Designing a nanobody against a bacterial MmcQ/YjbR protein

The target is a bacterial DNA-binding protein of the MmcQ/YjbR family. Its site combines strands and loops, with aromatic side chains beside a lysine-rich stretch.

Target sequence: MKKPIAFSFVLDELFSIHPTVKPMFGCHAIYHGEKIVLITRNKPEHAYDNGVWVATTPEHHDSLKSEFPSLRSINLFGSKETAWQNIPAEADDFEEAVLKACAHICKGDKRIGKIPKAKKRKKS

The binder is a nanobody with three binding loops, CDR1 to CDR3. Numbering is sequential along each chain, not by an antibody scheme.

Starting sequence: QVQLVESGGGLVQAGGSLRLSCAVSGRTFRIILVGWFRQAPGKEREFVAGIFWRSGFTYVADSAKGRFTISRDNAKNSVYLQMDSLKPEDTALYYCAASDDEFLDEEDLEKWMSYWGQGTQVTVSS

Predicted starting complex, target first:
């Protein structure tokens, strides 16, 4: 049985880039081509991490946080600072922040998005 | 700098139960997910179940749902796979593996694993 896509309005906001969606551990990952840009999460467990996760790297965190004050790292991963940064569902500006993030993605903001680079490591 | 050591494999009758253990040591603070994979003779290795190391959130493959449970013991830095209602098609070499990559994708989890154990054999007789 397919799970509903949390905060599916992001797909409407991203229509111009022709986003695709893949399942991601009971949540949904949103892609622009091979580049993952967002994860949407709204689950009863670990609700601190509910929201729209922005794919980025630590070098962009300061500039992104200046535009998105509610951004925070992912508690599920246990690290104090994670590459993924969440716009929390509980934030007062949640919808406005998510719409702004989608606009940045549509304009090709290089701080958002990552081409996943999975490599099998050689044994021994 | 992470080592994984599996134990608990063996021979069991169909319908029986077995508990696999994976001892995790080394620099564990970077681990995102620990998972179990299996490879039956003549088949590709496949994901069975995983647990997010810090949060305890679990993800179980469709083939294992309802029969297999993954858990962890923080005090022992160990991950367990409880296998119930075992079937002959569960016969395989079972591997413990771990990922330190935040961008791991459930569709092809094997490619995201940075550390692997040597495997423990599970044989289910009819």
């Amino acid at each position: 049985m397919k799970k509903p896509i949390a905060f599916s309005f992001v797909l409407d906001e991203l229509f111009s880039i022709h986003p695709t969606v893949k399942p991601m551990f009971g949540c949904h990952a949103i892609y622009h081509g091979e580049k993952i840009v967002l994860i949407t999460r709204n689950k009863p467990e670990h609700a601190y991490d509910n929201g729209v996760w922005v794919a980025t790297t630590p070098e962009h965190h300061d500039s992104l946080k200046s535009e998105f004050p509610s951004l925070r790292s992912i508690n599920l991963f246990g690290s104090k600072e994670t590459a993924w940064q969440n716009i929390p569902a509980e934030a007062d500006d949640f919808e406005e922040a998510v719409l702004k993030a989608c606009a940045h993605i549509c304009k090709g903001d290089k701080r958002i998005g990552k081409i996943p680079k999975a490599k099998k490591r050689k044994k021994s | 700098q992470v080592q994984l050591v599996e134990s608990g494999g063996g021979l069991v009758q169909a319908g029986g139960s077995l508990r696999l253990s994976c001892a995790v040591s080394g620099r564990t603070f970077r681990i995102i997910l620990v998972g179990w994979f299996r490879q039956a003779p003549g088949k590709e290795r496949e994901f069975v179940a995983g647990i997010f190391w810090r949060s305890g959130f679990t993800y179980v493959a469709d083939s294992a749902k309802g029969r297999f449970t993954i858990s962890r013991d923080n005090a022992k830095n160990s991950v367990y796979l409880q296998m119930d209602s075992l079937k002959p098609e569960d016969t395989a070499l079972y591997y413990c593996a771990a990922s330190d990559d935040e961008f791991l994708d459930e569709e092809d989890l094997e490619k995201w694993m940075s550390y692997w154990g040597q495997g423990t054999q599970v044989t289910v007789s009819s």

All structures and binding changes here are computed, not measured in a lab. Each mutant is made from, and compared with, the best design so far, called the reference. Mutations are always in the binder, and the residues they touch are the target's.

In CDR3, Phe103 packs against the target's Ala55, Ala83, Trp84 and Lys114. Should leucine in place of Phe103 be avoided?

Result: Yes, predicted binding drops sharply. Leucine touches only Pro116, and the binder's neighbouring Glu102 loses a hydrogen bond to the target's Trp84. Being hydrophobic is apparently not enough to fill this pocket.

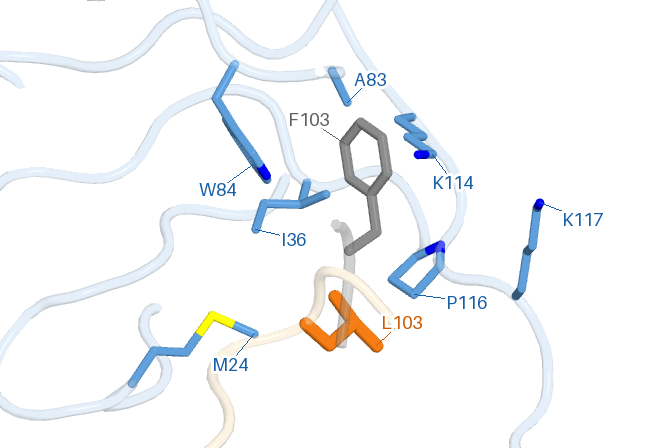
Leucine in place of Phe103 near target Trp84 and Pro116, with the old side chain gray, the new orange and the target's residues blue. The close-ups each come from a single predicted structure, whose polar contacts are dashed; the text follows the consensus of the predictions, so the two can differ.

Trp112, also in CDR3, lies against Pro116, Lys117 and Ala118. Will the target be bound less tightly with glutamine in place of Trp112?

Result: No, more tightly in the prediction, and this mutant becomes the reference. Glutamine touches only Ala118, while the binder's Asp101 reaches the target's Lys117. A smaller polar side chain may suit this charged loop better.

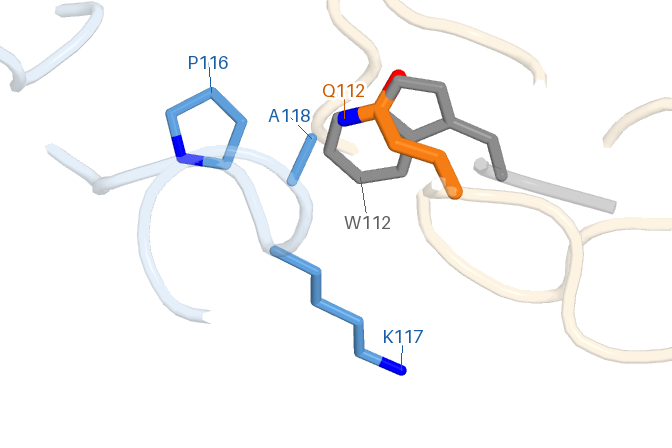
Glutamine in place of Trp112, beside target Pro116, Lys117 and Ala118.

Tyr59 in CDR2 rests on Phe25, and Gln112 on Ala118. Would a mutant with methionine in place of Tyr59 and tryptophan in place of Gln112 bind better or worse?

Result: Far worse, as modelled. The binder shifts position, and methionine finds no lasting contact. Tryptophan regains its old contacts but undoes the previous gain, and losing tyrosine's ring probably adds to the cost.

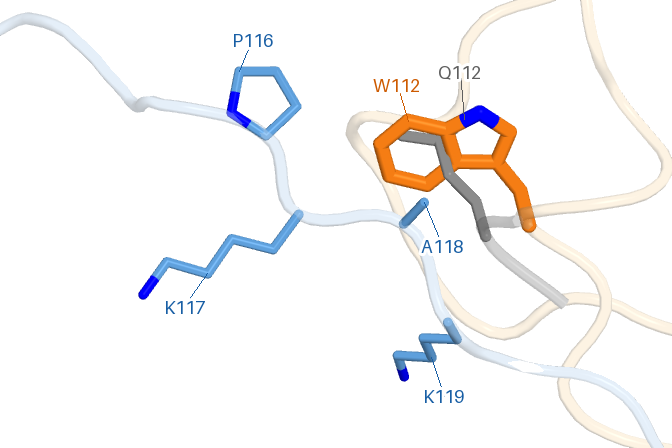
Tryptophan in place of Gln112, beside target Pro116 to Lys119.

Arg54 in CDR2 touches Gly78, and Asp101 in CDR3 touches Lys117. Should serine in place of both be avoided?

Result: Not necessarily; the pair is predicted to be neutral, and the reference stays. Ser54 only grazes the target and Ser101 loses contact, suggesting that neither original charge is essential.

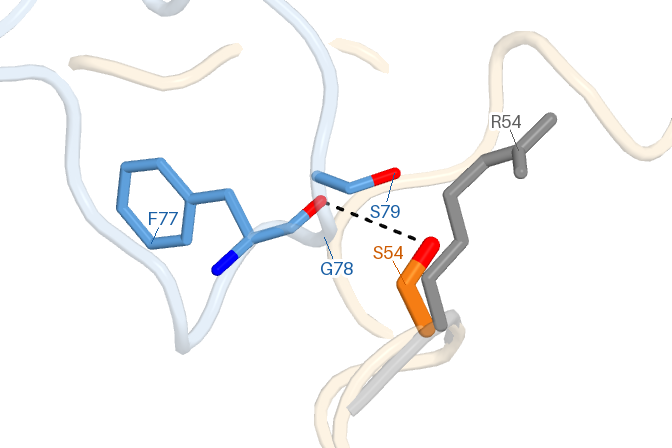
Serine in place of Arg54, near target Phe77 and Gly78.

In CDR2, Ser55 hydrogen-bonds to the backbone of Leu76, and Phe57 packs on His46 and Leu76. Will threonine in place of Ser55, with leucine in place of Phe57, loosen binding?

Result: No, computed binding is about equally tight, and the reference stays. The contacts persist, plausibly because threonine keeps a hydroxyl and leucine a nonpolar surface.

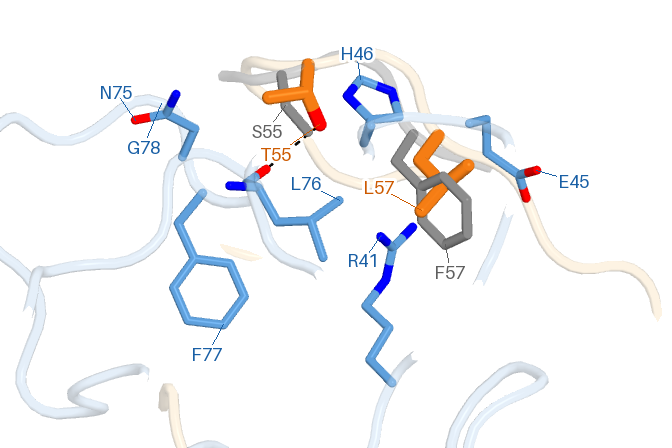
Threonine in place of Ser55 and leucine in place of Phe57, near target His46 and Leu76.

With Ser55 on Leu76 and Tyr59 on Phe25, would asparagine in place of Ser55 plus arginine in place of Tyr59 bind better or worse?

Result: Worse than the reference, by prediction. Both new residues keep the old contacts, but the binder's Phe57 comes away from His46 and Leu76. Either mutation could be responsible.

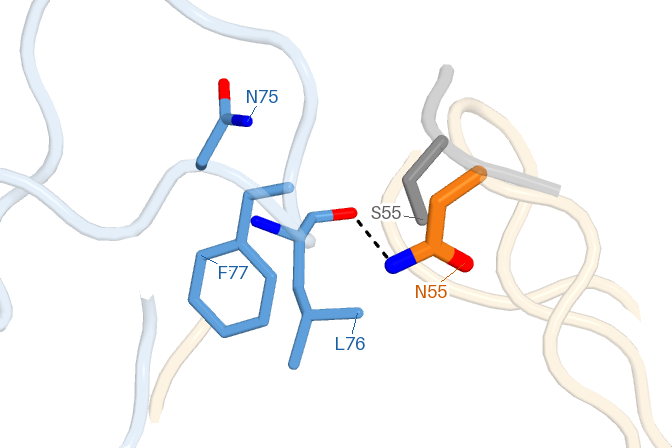
Asparagine in place of Ser55, near target Leu76.

Unlike Ser55 on Leu76, Glu110 in CDR3 has no lasting target contact. Should threonine in place of Ser55, with aspartate in place of Glu110, be avoided?

Result: No, the pair boosts predicted binding and is carried forward. Threonine keeps the hydrogen bond, aspartate stays off the target, and the binder's Phe52 now packs on Leu76. That packing may help, but neither mutation can be credited alone.

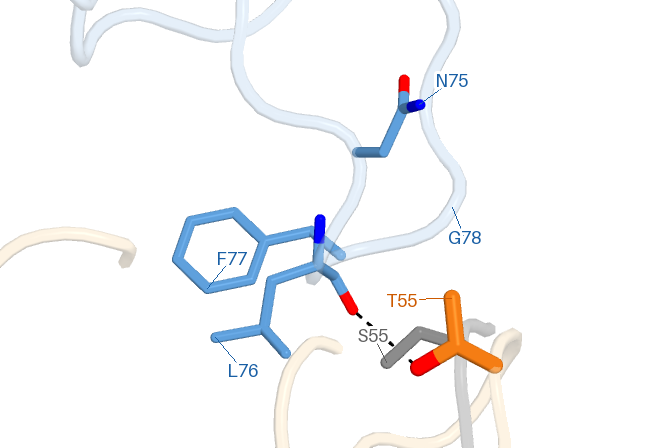
Threonine in place of Ser55, near target Leu76 and Phe77.

Glu102 in CDR3 packs on Phe77, Thr82 and Ala83, and its side chain hydrogen-bonds to the backbone of Ala83 and Trp84. Will the target be bound less tightly with tyrosine in place of Glu102?

Result: Yes, far less tightly in the model. Tyrosine keeps some packing and a main-chain bond to Trp84, but loses both side-chain bonds. Its ring probably cannot replace a carboxylate that accepts hydrogen bonds from backbone amides.

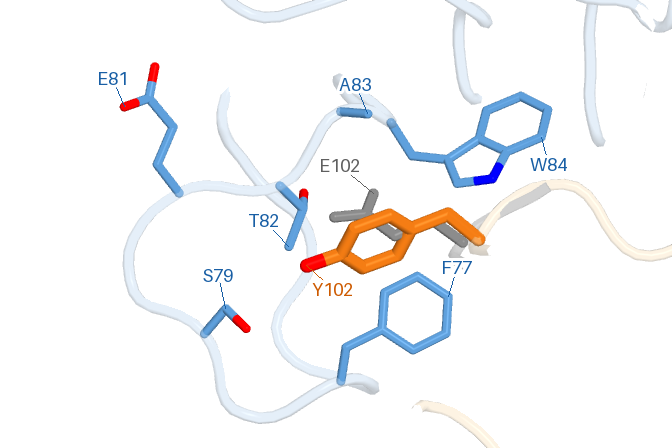
Tyrosine in place of Glu102, near target Thr82, Ala83 and Trp84.

Phe103 still occupies the pocket by Trp84 and Lys114. Would arginine in place of Phe103 bind better or worse?

Result: Far worse, the model predicts. Arginine turns toward Pro116 and Lys117 and hydrogen-bonds to the backbone of Ile115. The vacated pocket, and a positive charge among lysines, likely outweigh that bond.

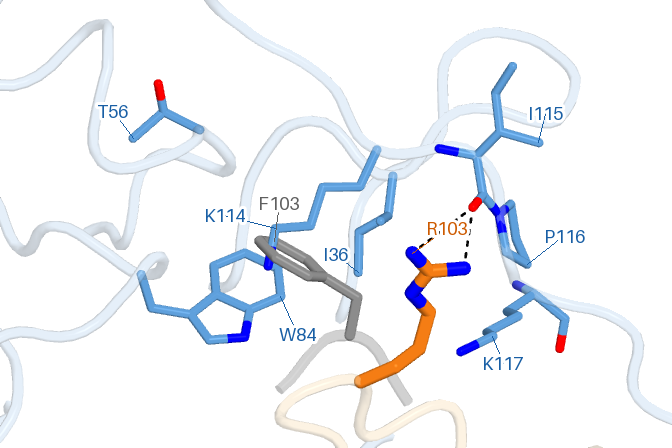
Arginine in place of Phe103, near target Trp84, Ile115 and Lys117.

In that same pocket, should serine in place of Phe103 be avoided?

Result: Yes, expected binding falls steeply. Serine touches only Pro116 and seems too small to fill the space. As with leucine and arginine, the binder's Glu102 loses a bond to Trp84.

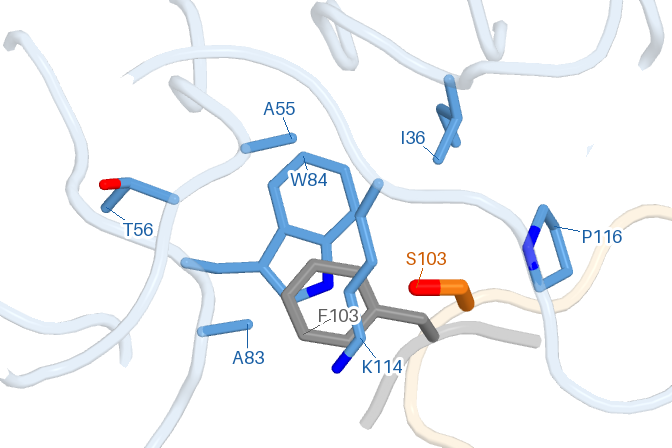
Serine in place of Phe103, near target Trp84 and Pro116.

Arg54 now touches Phe77 and Gly78. Will proline in place of Arg54 loosen binding?

Result: No, predicted binding is about the same, and the reference stays. Proline keeps the Phe77 contact, again suggesting that arginine's length and charge matter little.

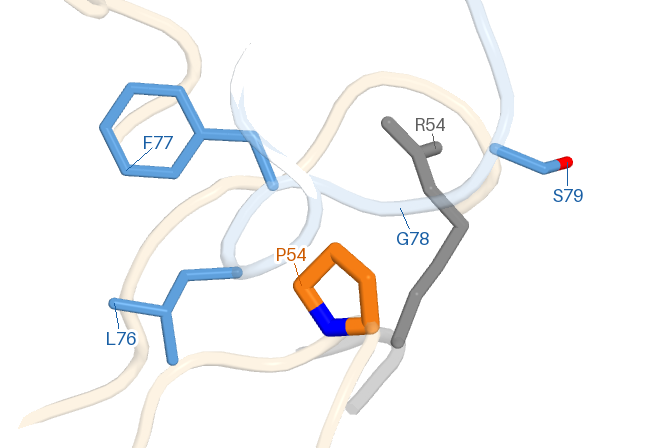
Proline in place of Arg54, near target Phe77 and Gly78.

Would asparagine in place of Phe103, the ring against Ala55, Ala83, Trp84 and Lys114, bind better or worse?

Result: Far worse, as computed. Asparagine just brushes Trp84 and Lys114. The binder's Glu102 keeps its bonds this time, so lost pocket packing is the likeliest common cause at position 103.

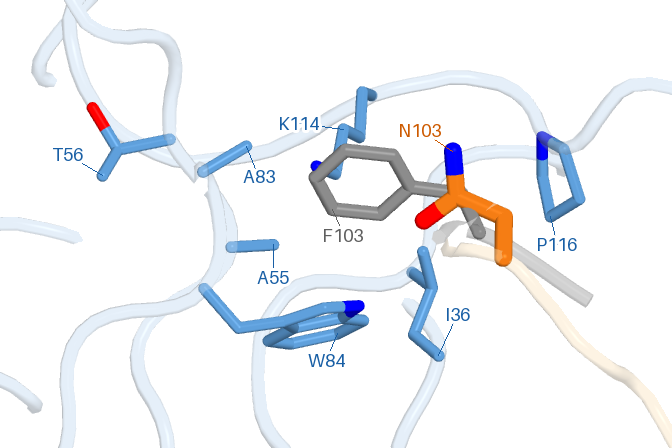
Asparagine in place of Phe103, near target Trp84 and Lys114.

Leu33 in CDR1 makes only glancing contact with Phe25. Should tryptophan in place of Leu33 be avoided?

Result: Yes, predicted binding drops. Tryptophan does pack on Phe25, and the binder's Glu107 gains a salt bridge to Lys22, so the contacts do not explain the loss.

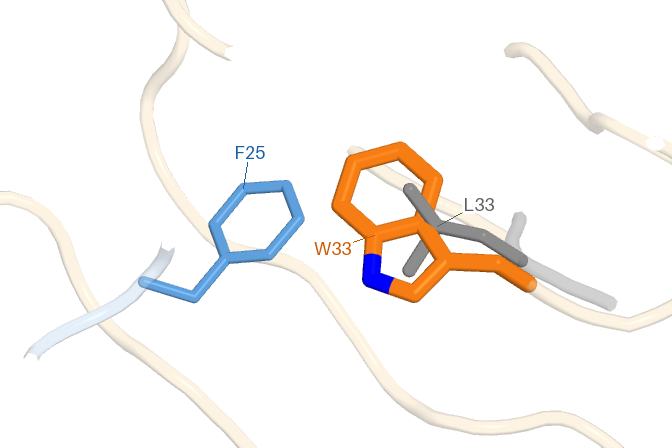
Tryptophan in place of Leu33, beside target Phe25.

Phe57 packs on Glu45, His46 and Leu76, and Tyr59 on Phe25. Will the target be bound less tightly with arginine in place of both?

Result: Yes, much less tightly by prediction. Arg57 hydrogen-bonds to His46 and Arg59 still touches Phe25, but the binder's Phe52 leaves Leu76. Two positive charges may suit these largely nonpolar contacts poorly, though their separate effects are unknown.

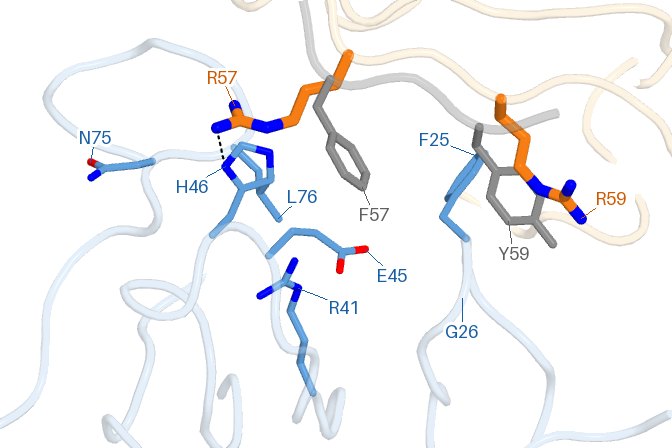
Arginine in place of Phe57 and Tyr59, near target Phe25, His46 and Leu76.

Asp108 in CDR3 forms a salt bridge with Lys119. Would isoleucine in place of Asp108 bind better or worse?

Result: Better in the model, and this mutant becomes the reference. Isoleucine only skims Pro116 to Ala118, but the binder's Asp100 takes over the Lys119 bridge, its Glu107 pairs with Lys22, and its Gln112 bonds to the backbone of Lys117. The gain may come from this rearrangement.

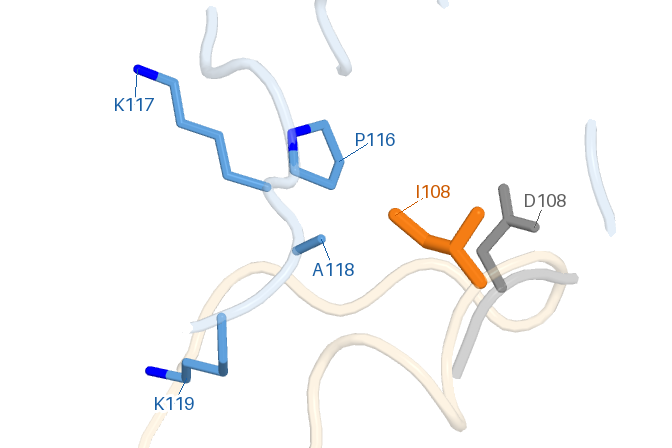
Isoleucine in place of Asp108, near target Pro116 to Lys119.

Phe57 remains against His46 and Leu76. Should leucine in place of Phe57 be avoided?

Result: Not necessarily; it is neutral in the prediction, and the reference stays. Leucine keeps both contacts, so a ring appears unnecessary here.

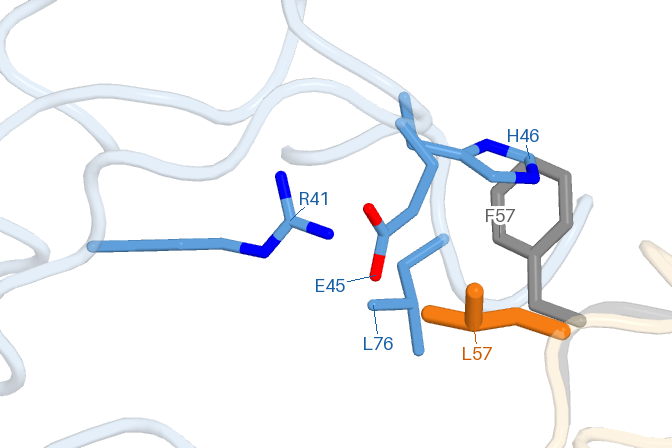
Leucine in place of Phe57, near target His46 and Leu76.

The best design carries threonine in place of Ser55, isoleucine in place of Asp108, aspartate in place of Glu110 and glutamine in place of Trp112. It is predicted to bind far better than the start, with a confidently modelled interface.

Final sequence: QVQLVESGGGLVQAGGSLRLSCAVSGRTFRIILVGWFRQAPGKEREFVAGIFWRTGFTYVADSAKGRFTISRDNAKNSVYLQMDSLKPEDTALYYCAASDDEFLDEEILDKQMSYWGQGTQVTVSS

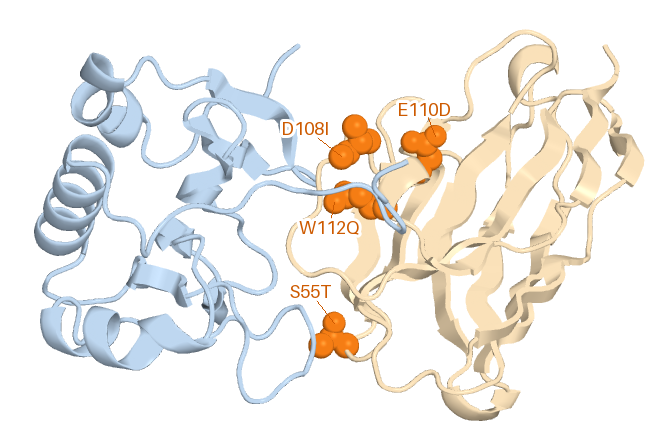
The final complex, with the target pale blue, the binder pale orange and side chains that differ from the start as orange spheres.

The predictions favor a binder anchored by CDR3, with phenylalanine at 103 filling the pocket by the target's Trp84 and glutamate at 102 bonding to the adjacent backbone. Acidic binder residues at 100, 105 and 107 meet the target's Lys119 and Lys22. Along its lysine-rich loop, glutamine is preferred to tryptophan at binder position 112, and isoleucine to aspartate at 108.

In CDR2, they favor keeping tyrosine at 59 against the target's Phe25, with phenylalanine or leucine at 57 and a small hydroxyl side chain at 55 against its Leu76. Position 54 is tolerant. They argue against replacing Glu102 or Phe103, putting tryptophan at 33, or placing arginines at both 57 and 59.